Q: Which surface does the binder cover on this target, a MarR family transcriptional regulator from Hyphomonadaceae?

Target: MPDTPPTQTFLQEFAVVTRKVRTLFDARVRKHEGMTQSRARLLLLLVRETRMTQGELATAMEVAGPTMARTIDSMEKAGLVAREVDVDDRRVRWVTLTDTAKKQARKVLDLSLTLQADVLKGISSEDIATTRRVLAAMIENVGEAEA

Starting minibinder: SKQEKQYKKIKKLKGKEAVEALKEMKKDAKEVLAARKAAKKSGDEKAKKKAEKDNEDVKLYAYVLLEKALSDGDDENTKKAVELLREIIKIAEQ

Modelled complex:
Amino acid sequence: MPDTPPTQTFLQEFAVVTRKVRTLFDARVRKHEGMTQSRARLLLLLVRETRMTQGELATAMEVAGPTMARTIDSMEKAGLVAREVDVDDRRVRWVTLTDTAKKQARKVLDLSLTLQADVLKGISSEDIATTRRVLAAMIENVGEAEA
Amino acid sequence: SKQEKQYKKIKKLKGKEAVEALKEMKKDAKEVLAARKAAKKSGDEKAKKKAEKDNEDVKLYAYVLLEKALSDGDDENTKKAVELLREIIKIAEQ
């Protein structure tokens, strides 16, 4: 493979990697009874950010608002998340993890840690640092292009 | 919670500042452990529930911070942060 010129552009390769990593994570999540892909990803978002609005969650999950609402409803019924109305804007609904969800969140974090180790296996710290610098520059360029 | 507030602060820090804040998180983990032991000895169910809740937060946020630190490279401060986080997890798992 490395000795053959890629048929894909750089951005196409970037998208392939993102999709493959997501697919591997989702496959590992499916091995855990009672854990869906959307639940696992939502648990990670909420533990890392501590709280997010439904709009922010829909954007991060790349799903439509109604789909996000149904997932949040399901998780709330299971006792895993709580909704809170923003003190300054009643149209804003915050979503947070409940205490009950925290053990599940730790299990998903362990899956995430293992995935990271597997995906980055054999890649030097120098190459990872260079890649992170490039990714940050690409994000900045996208932001400038949107302005 | 106190642990959530610590986490929000620590996640924004880098280098030496993050290491110093993690030393404070380790101190908090030890205080939570002491509170768990005291509550168990006294039989105070309210204190026991609070200490267990605080301990679950210590574990949760230590895992989140460890995941990030392991991806941040291998400089001296990052290595110290990883070591501290593993120690915090050990304390919380007692």

A: A mostly helical one. The binder's first helix meets target residues Arg48 to Thr50. Its third helix lies against Val47, Arg48 and the stretch from Asp99 to Gln116, and that helix's end and the following loop reach Ser125 and Arg132. All structures and binding changes here are computed predictions, not measurements.

Q: What does the binder mutation Glu4Lys do?

A: Predicted affinity holds steady, so the parent, the best design so far, stays. Either side chain rests against the target's Thr50, suggesting that charge matters little here.

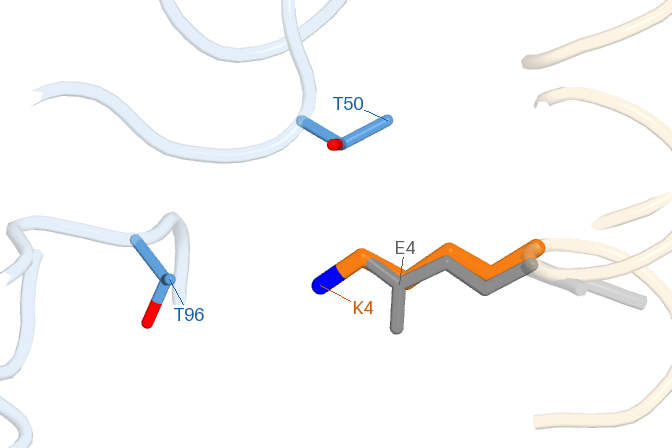
Glu4Lys beside target Thr50 and Thr96, with the old side chain gray, the new one orange and target residues blue. Only one of the repeated predictions is pictured each time, with dashes for its possible hydrogen bonds; the text goes by what most predictions agree on, which may be fewer bonds.

Q: And Lys11Glu?

A: This variant is predicted to bind worse. Lys11 forms a salt bridge with the target's Glu49 and a hydrogen bond to the Arg48 backbone. Glutamate loses both and may be repelled by Glu49.

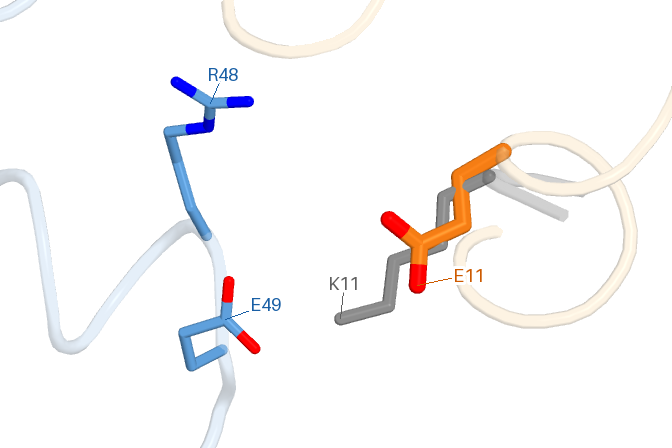
Lys11Glu with target Arg48 and Glu49.

Q: What about Leu60Tyr with Glu67Gln?

A: Predicted affinity falls. Leu60 nestles among the target's Val47, Lys102, Ala105 and Arg106; tyrosine loses Arg106. Gln67 only rests on target Leu109 and Leu113, without glutamate's salt bridge to Arg48 or hydrogen bonds to Ser112 and Gln116. The binder's Tyr7 also lets go. The bulky ring may shift the binder, but the mutations' effects cannot be separated.

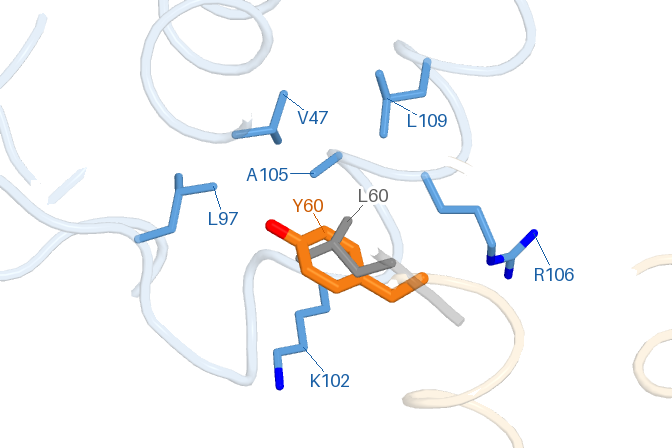
Leu60Tyr amid target Val47, Lys102, Ala105 and Arg106.

Q: How does Glu67Ile fare?

A: It is predicted to bind far worse. Isoleucine touches the target's Leu109 and Leu113, but the polar links to Arg48, Ser112 and Gln116 vanish. This site appears to need a side chain that can hydrogen-bond.

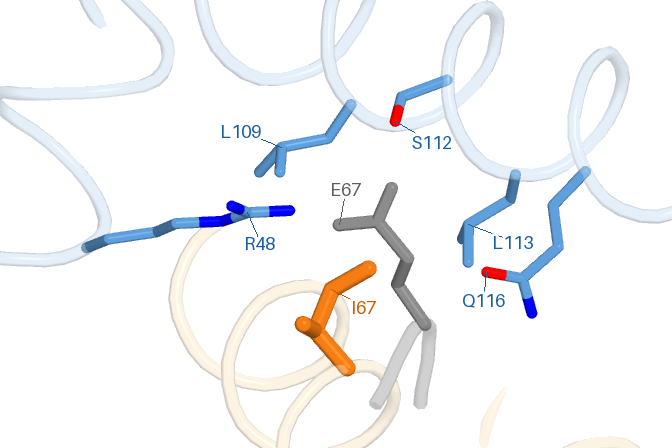
Glu67Ile with target Arg48, Leu109, Ser112, Leu113 and Gln116.

Q: And Tyr7Phe plus Leu60Lys?

A: Predicted affinity drops sharply. The binder cannot be placed reliably, so there are no new contacts to read. Phenylalanine lacks the hydroxyl Tyr7 can offer the target's Arg48 backbone, and lysine would bring positive charge near target Lys102 and Arg106. Either could contribute.

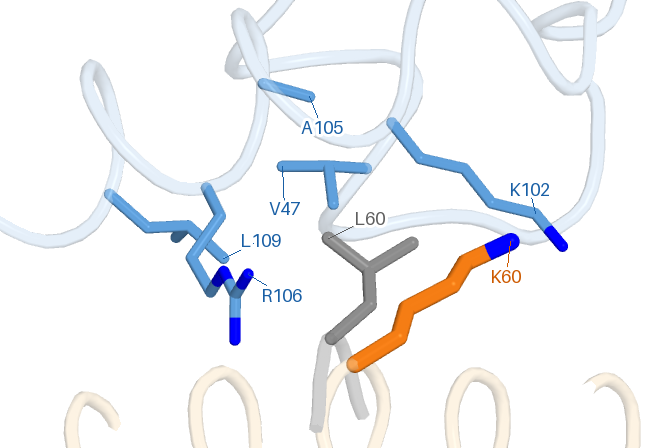
Leu60Lys with target Val47, Lys102, Ala105 and Arg106.

Q: What comes of Glu20Ser?

A: Predicted binding is essentially unchanged, and the parent stays. Position 20 is on the binder's second helix, where neither residue makes lasting contact with the target.

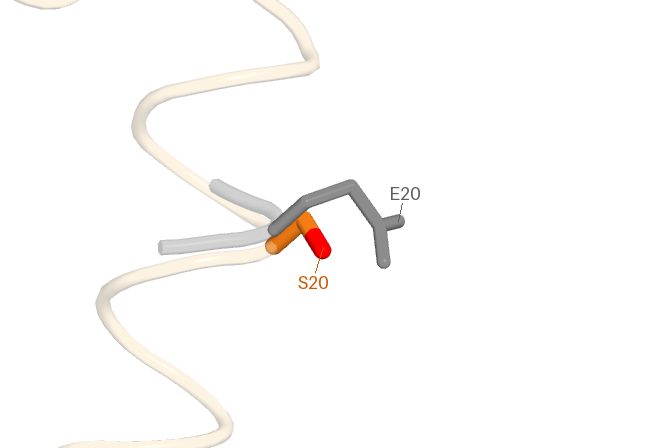
Glu20Ser, with no target residue near enough to draw.

Q: How about Tyr63Arg with Val64Ile?

A: The pair is predicted to bind worse. Arg63 keeps tyrosine's packing on the target's Arg106, Leu109 and Leu113 and adds a salt bridge to Asp110, though its charge sits near Arg106. Ile64 keeps valine's contacts with target Val47 and Leu109 but loses Arg48, as does the binder's Tyr7. Crowding at 64 is a possible cause, though not isolated.

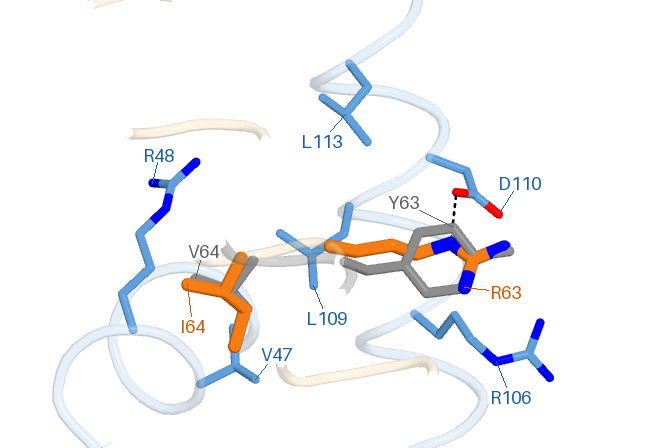
Tyr63Arg and Val64Ile with target Val47, Arg48, Arg106, Leu109 and Asp110.

Q: And Lys11Ile with Leu60Phe?

A: Predicted affinity goes down. Ile11 gives up lysine's bonds to the target's Arg48 and Glu49. Phe60, like tyrosine earlier, loses Arg106, and the binder's Tyr7 again detaches. That recurrence hints that a ring fits poorly at 60, although both variants carry a second mutation.

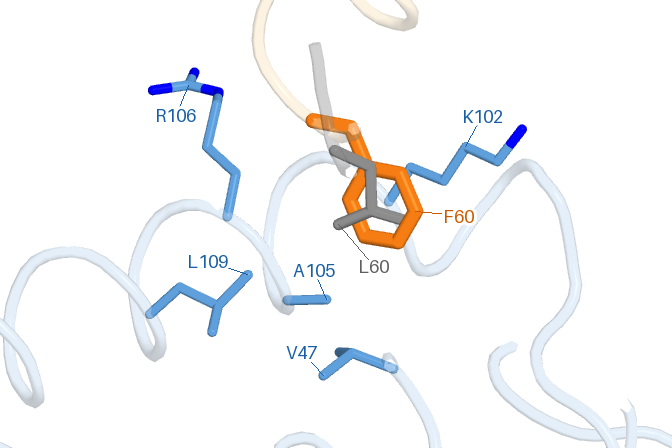
Leu60Phe among target Val47, Lys102, Ala105 and Arg106.

Q: What does Tyr61Phe do?

A: It makes no real difference to predicted affinity and is not kept. Tyrosine only grazes the target's Val47, and phenylalanine grazes Val47 and Thr50, so the hydroxyl seems dispensable.

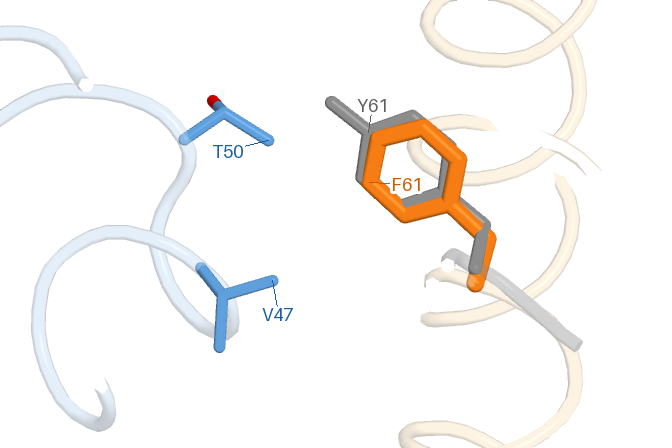
Tyr61Phe near target Val47 and Thr50.

Q: And Tyr7Ser?

A: The variant is predicted to bind worse. Tyr7 lies against the target's Arg48 and Thr50 and hydrogen-bonds to the Arg48 backbone. Serine is apparently too short to reach, and nearby contacts lapse too, including the salt bridge from binder Lys11 to target Glu49.

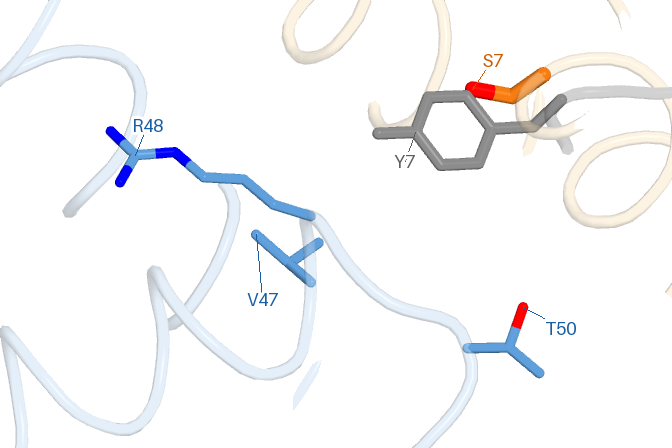
Tyr7Ser with target Val47, Arg48 and Thr50.

Q: What about Lys53Glu with Val64Leu?

A: Predicted affinity declines, so the starting design remains the parent. Lys53 pairs with the target's Asp99, whereas glutamate, sharing that residue's charge, makes no lasting contact. Leu64 keeps valine's partners, but the binder's Tyr7 comes away. Charge reversal, added bulk or both could be responsible.

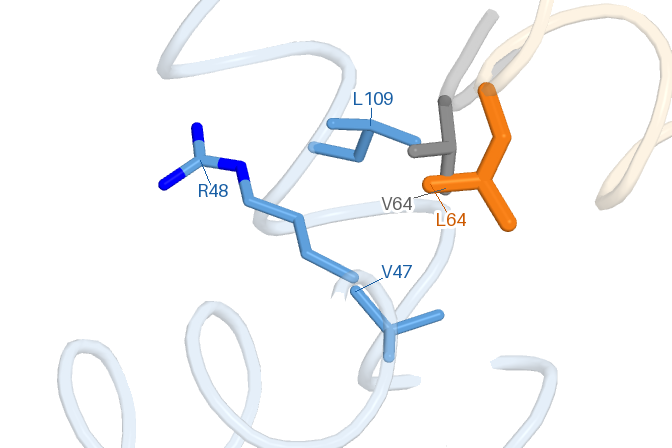
Val64Leu against target Val47, Arg48 and Leu109.

Q: How does Tyr63Lys fare?

A: It is predicted to bind better and becomes the parent. Lysine's hydrocarbon stem keeps tyrosine's packing on the target's Leu109 and Leu113, while its tip forms a salt bridge with Asp110. That presumably outweighs lost packing on Arg106 and their like charges. Arginine made this bridge too, so its poorer result may reflect its different shape or the accompanying Val64Ile.

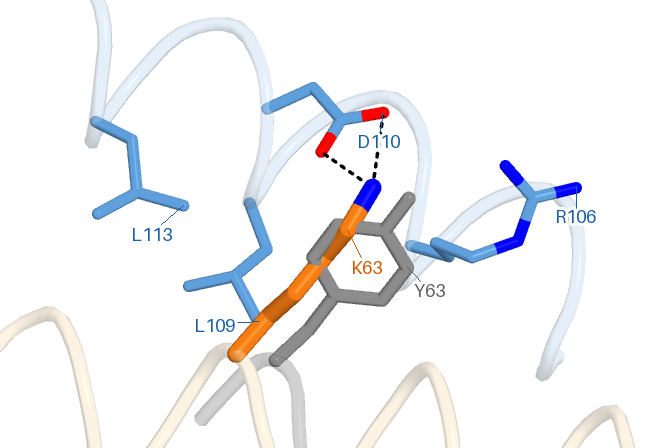
Tyr63Lys with target Arg106, Leu109, Asp110 and Leu113.

Q: And Lys59Leu on that parent?

A: Predicted affinity rises, and the mutation is carried forward. Lys59 presses a positive charge against the target's Arg106. Leucine keeps the packing, probably relieving repulsion, and the binder's Glu56 now packs against Arg106 as well.

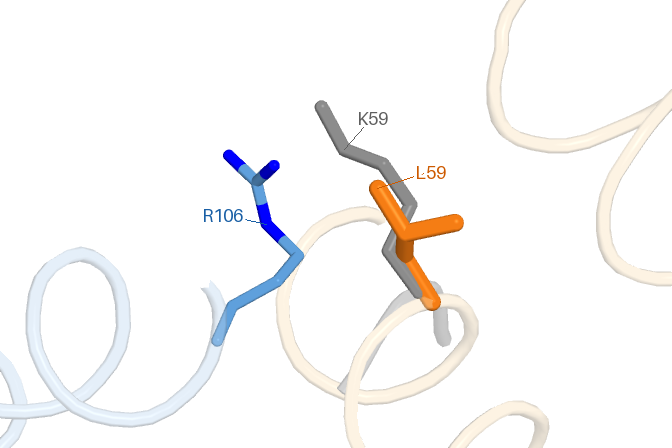
Lys59Leu beside target Arg106.

Q: What about Ser71Asp with Asp74Gln?

A: Together they are predicted to bind worse. Asp71 adds a salt bridge to the target's Arg132, but the binder's Asp72 loses its own, so the bridge merely changes hands. Gln74 touches target Ser125 as aspartate does, and binder Glu67 loses its backbone hydrogen bond with Gln116. Neither mutation can be singled out.

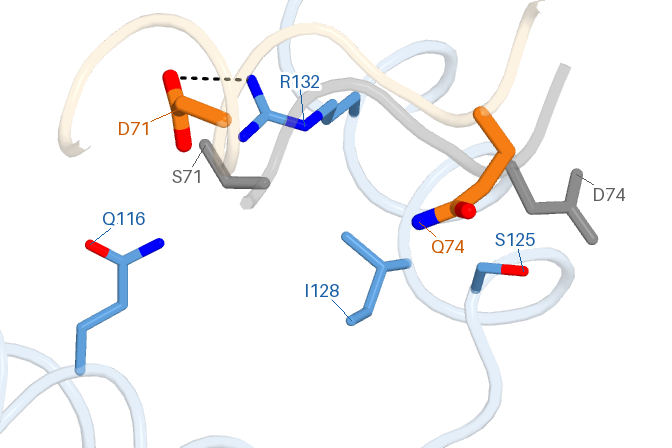
Ser71Asp and Asp74Gln with target Gln116, Ser125, Ile128 and Arg132.

Q: And Tyr7Leu?

A: Predicted binding stays about level, and Tyr7 is retained. Leucine loses the hydrogen bond to the target's Arg48 and only brushes Val47 and Thr50. That bond therefore looks nonessential, though the contacts do not fully explain why leucine is tolerated when serine is not.

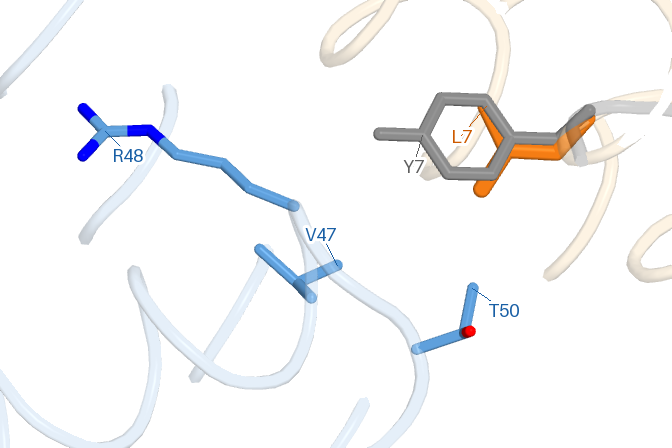
Tyr7Leu with target Val47, Arg48 and Thr50.

Q: What do Glu20Ser and Glu67Gln do together?

A: Predicted affinity improves, making this variant the parent. Gln67 trades the salt bridge for a hydrogen bond to the target's Arg48, bonds with both the side chain and backbone of Ser112, and engages Gln116 more fully. Its amide can both donate and accept hydrogen bonds, which may suit these neighbors. Ser20 remains out of contact and was neutral alone, so Gln67 is the likelier cause. It lacked these bonds alongside Leu60Tyr, suggesting that they depend on how the helix sits.

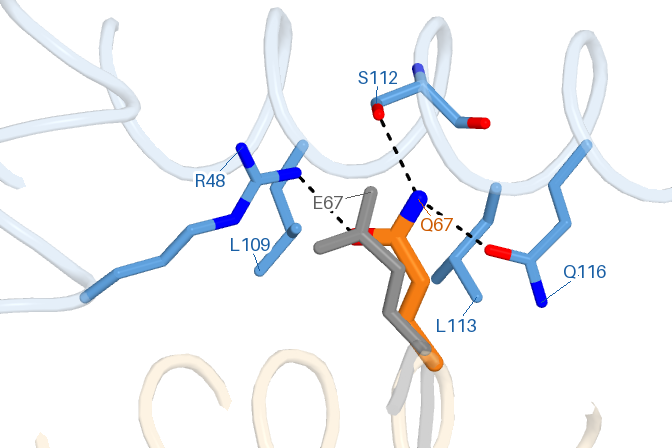
Glu67Gln with target Arg48, Ser112, Leu113 and Gln116.

Q: And Lys11Asn?

A: Predicted affinity is about the same, so Lys11 stays. Asparagine loses the bonds to the target's Arg48 and Glu49 at no evident cost. Glutamate's earlier penalty may thus owe more to its negative charge than to those missing bonds.

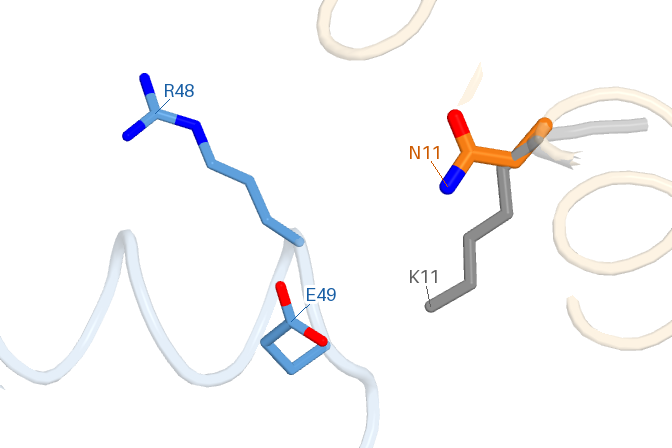
Lys11Asn near target Arg48 and Glu49.

Q: Which design is best overall?

A: The one carrying Glu20Ser, Lys59Leu, Tyr63Lys and Glu67Gln. It is predicted to bind far better than the start, with a confidently modelled interface.

Final design: SKQEKQYKKIKKLKGKEAVSALKEMKKDAKEVLAARKAAKKSGDEKAKKKAEKDNEDVLLYAKVLLQKALSDGDDENTKKAVELLREIIKIAEQ

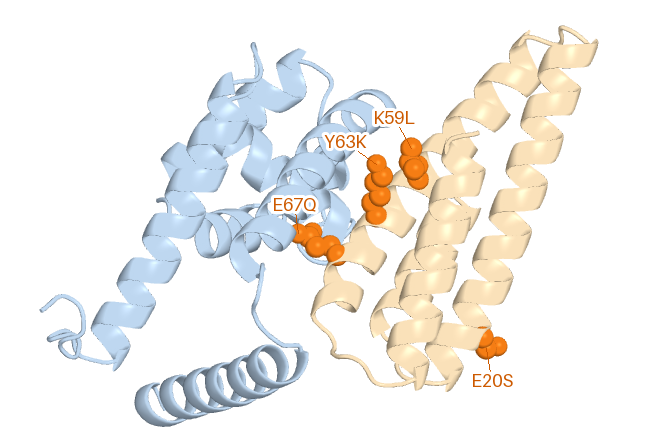
The final complex, with the target pale blue, the binder pale orange and side chains that differ from the start as orange spheres.

Q: What does this target want from a binder?

A: The predictions favor an interface carried by the binder's third helix: uncharged leucine at 59 against the target's Arg106, lysine at 63 reaching over Leu109 and Leu113 to Asp110, and glutamine at 67 bonding with Arg48, Ser112 and Gln116. They also support keeping Leu60 and Val64 against target Val47, Lys53 by Asp99, and the Ser71 to Asp74 segment near Ser125 and Arg132, though that evidence comes from paired mutations. On the first helix, position 7 accepts tyrosine or leucine, and 11 lysine or asparagine.

They disfavor a nonpolar side chain like isoleucine at 67, one as small as serine at 7, negative charge at 11 and, less certainly, rings or positive charge at 60 and extra bulk at 64.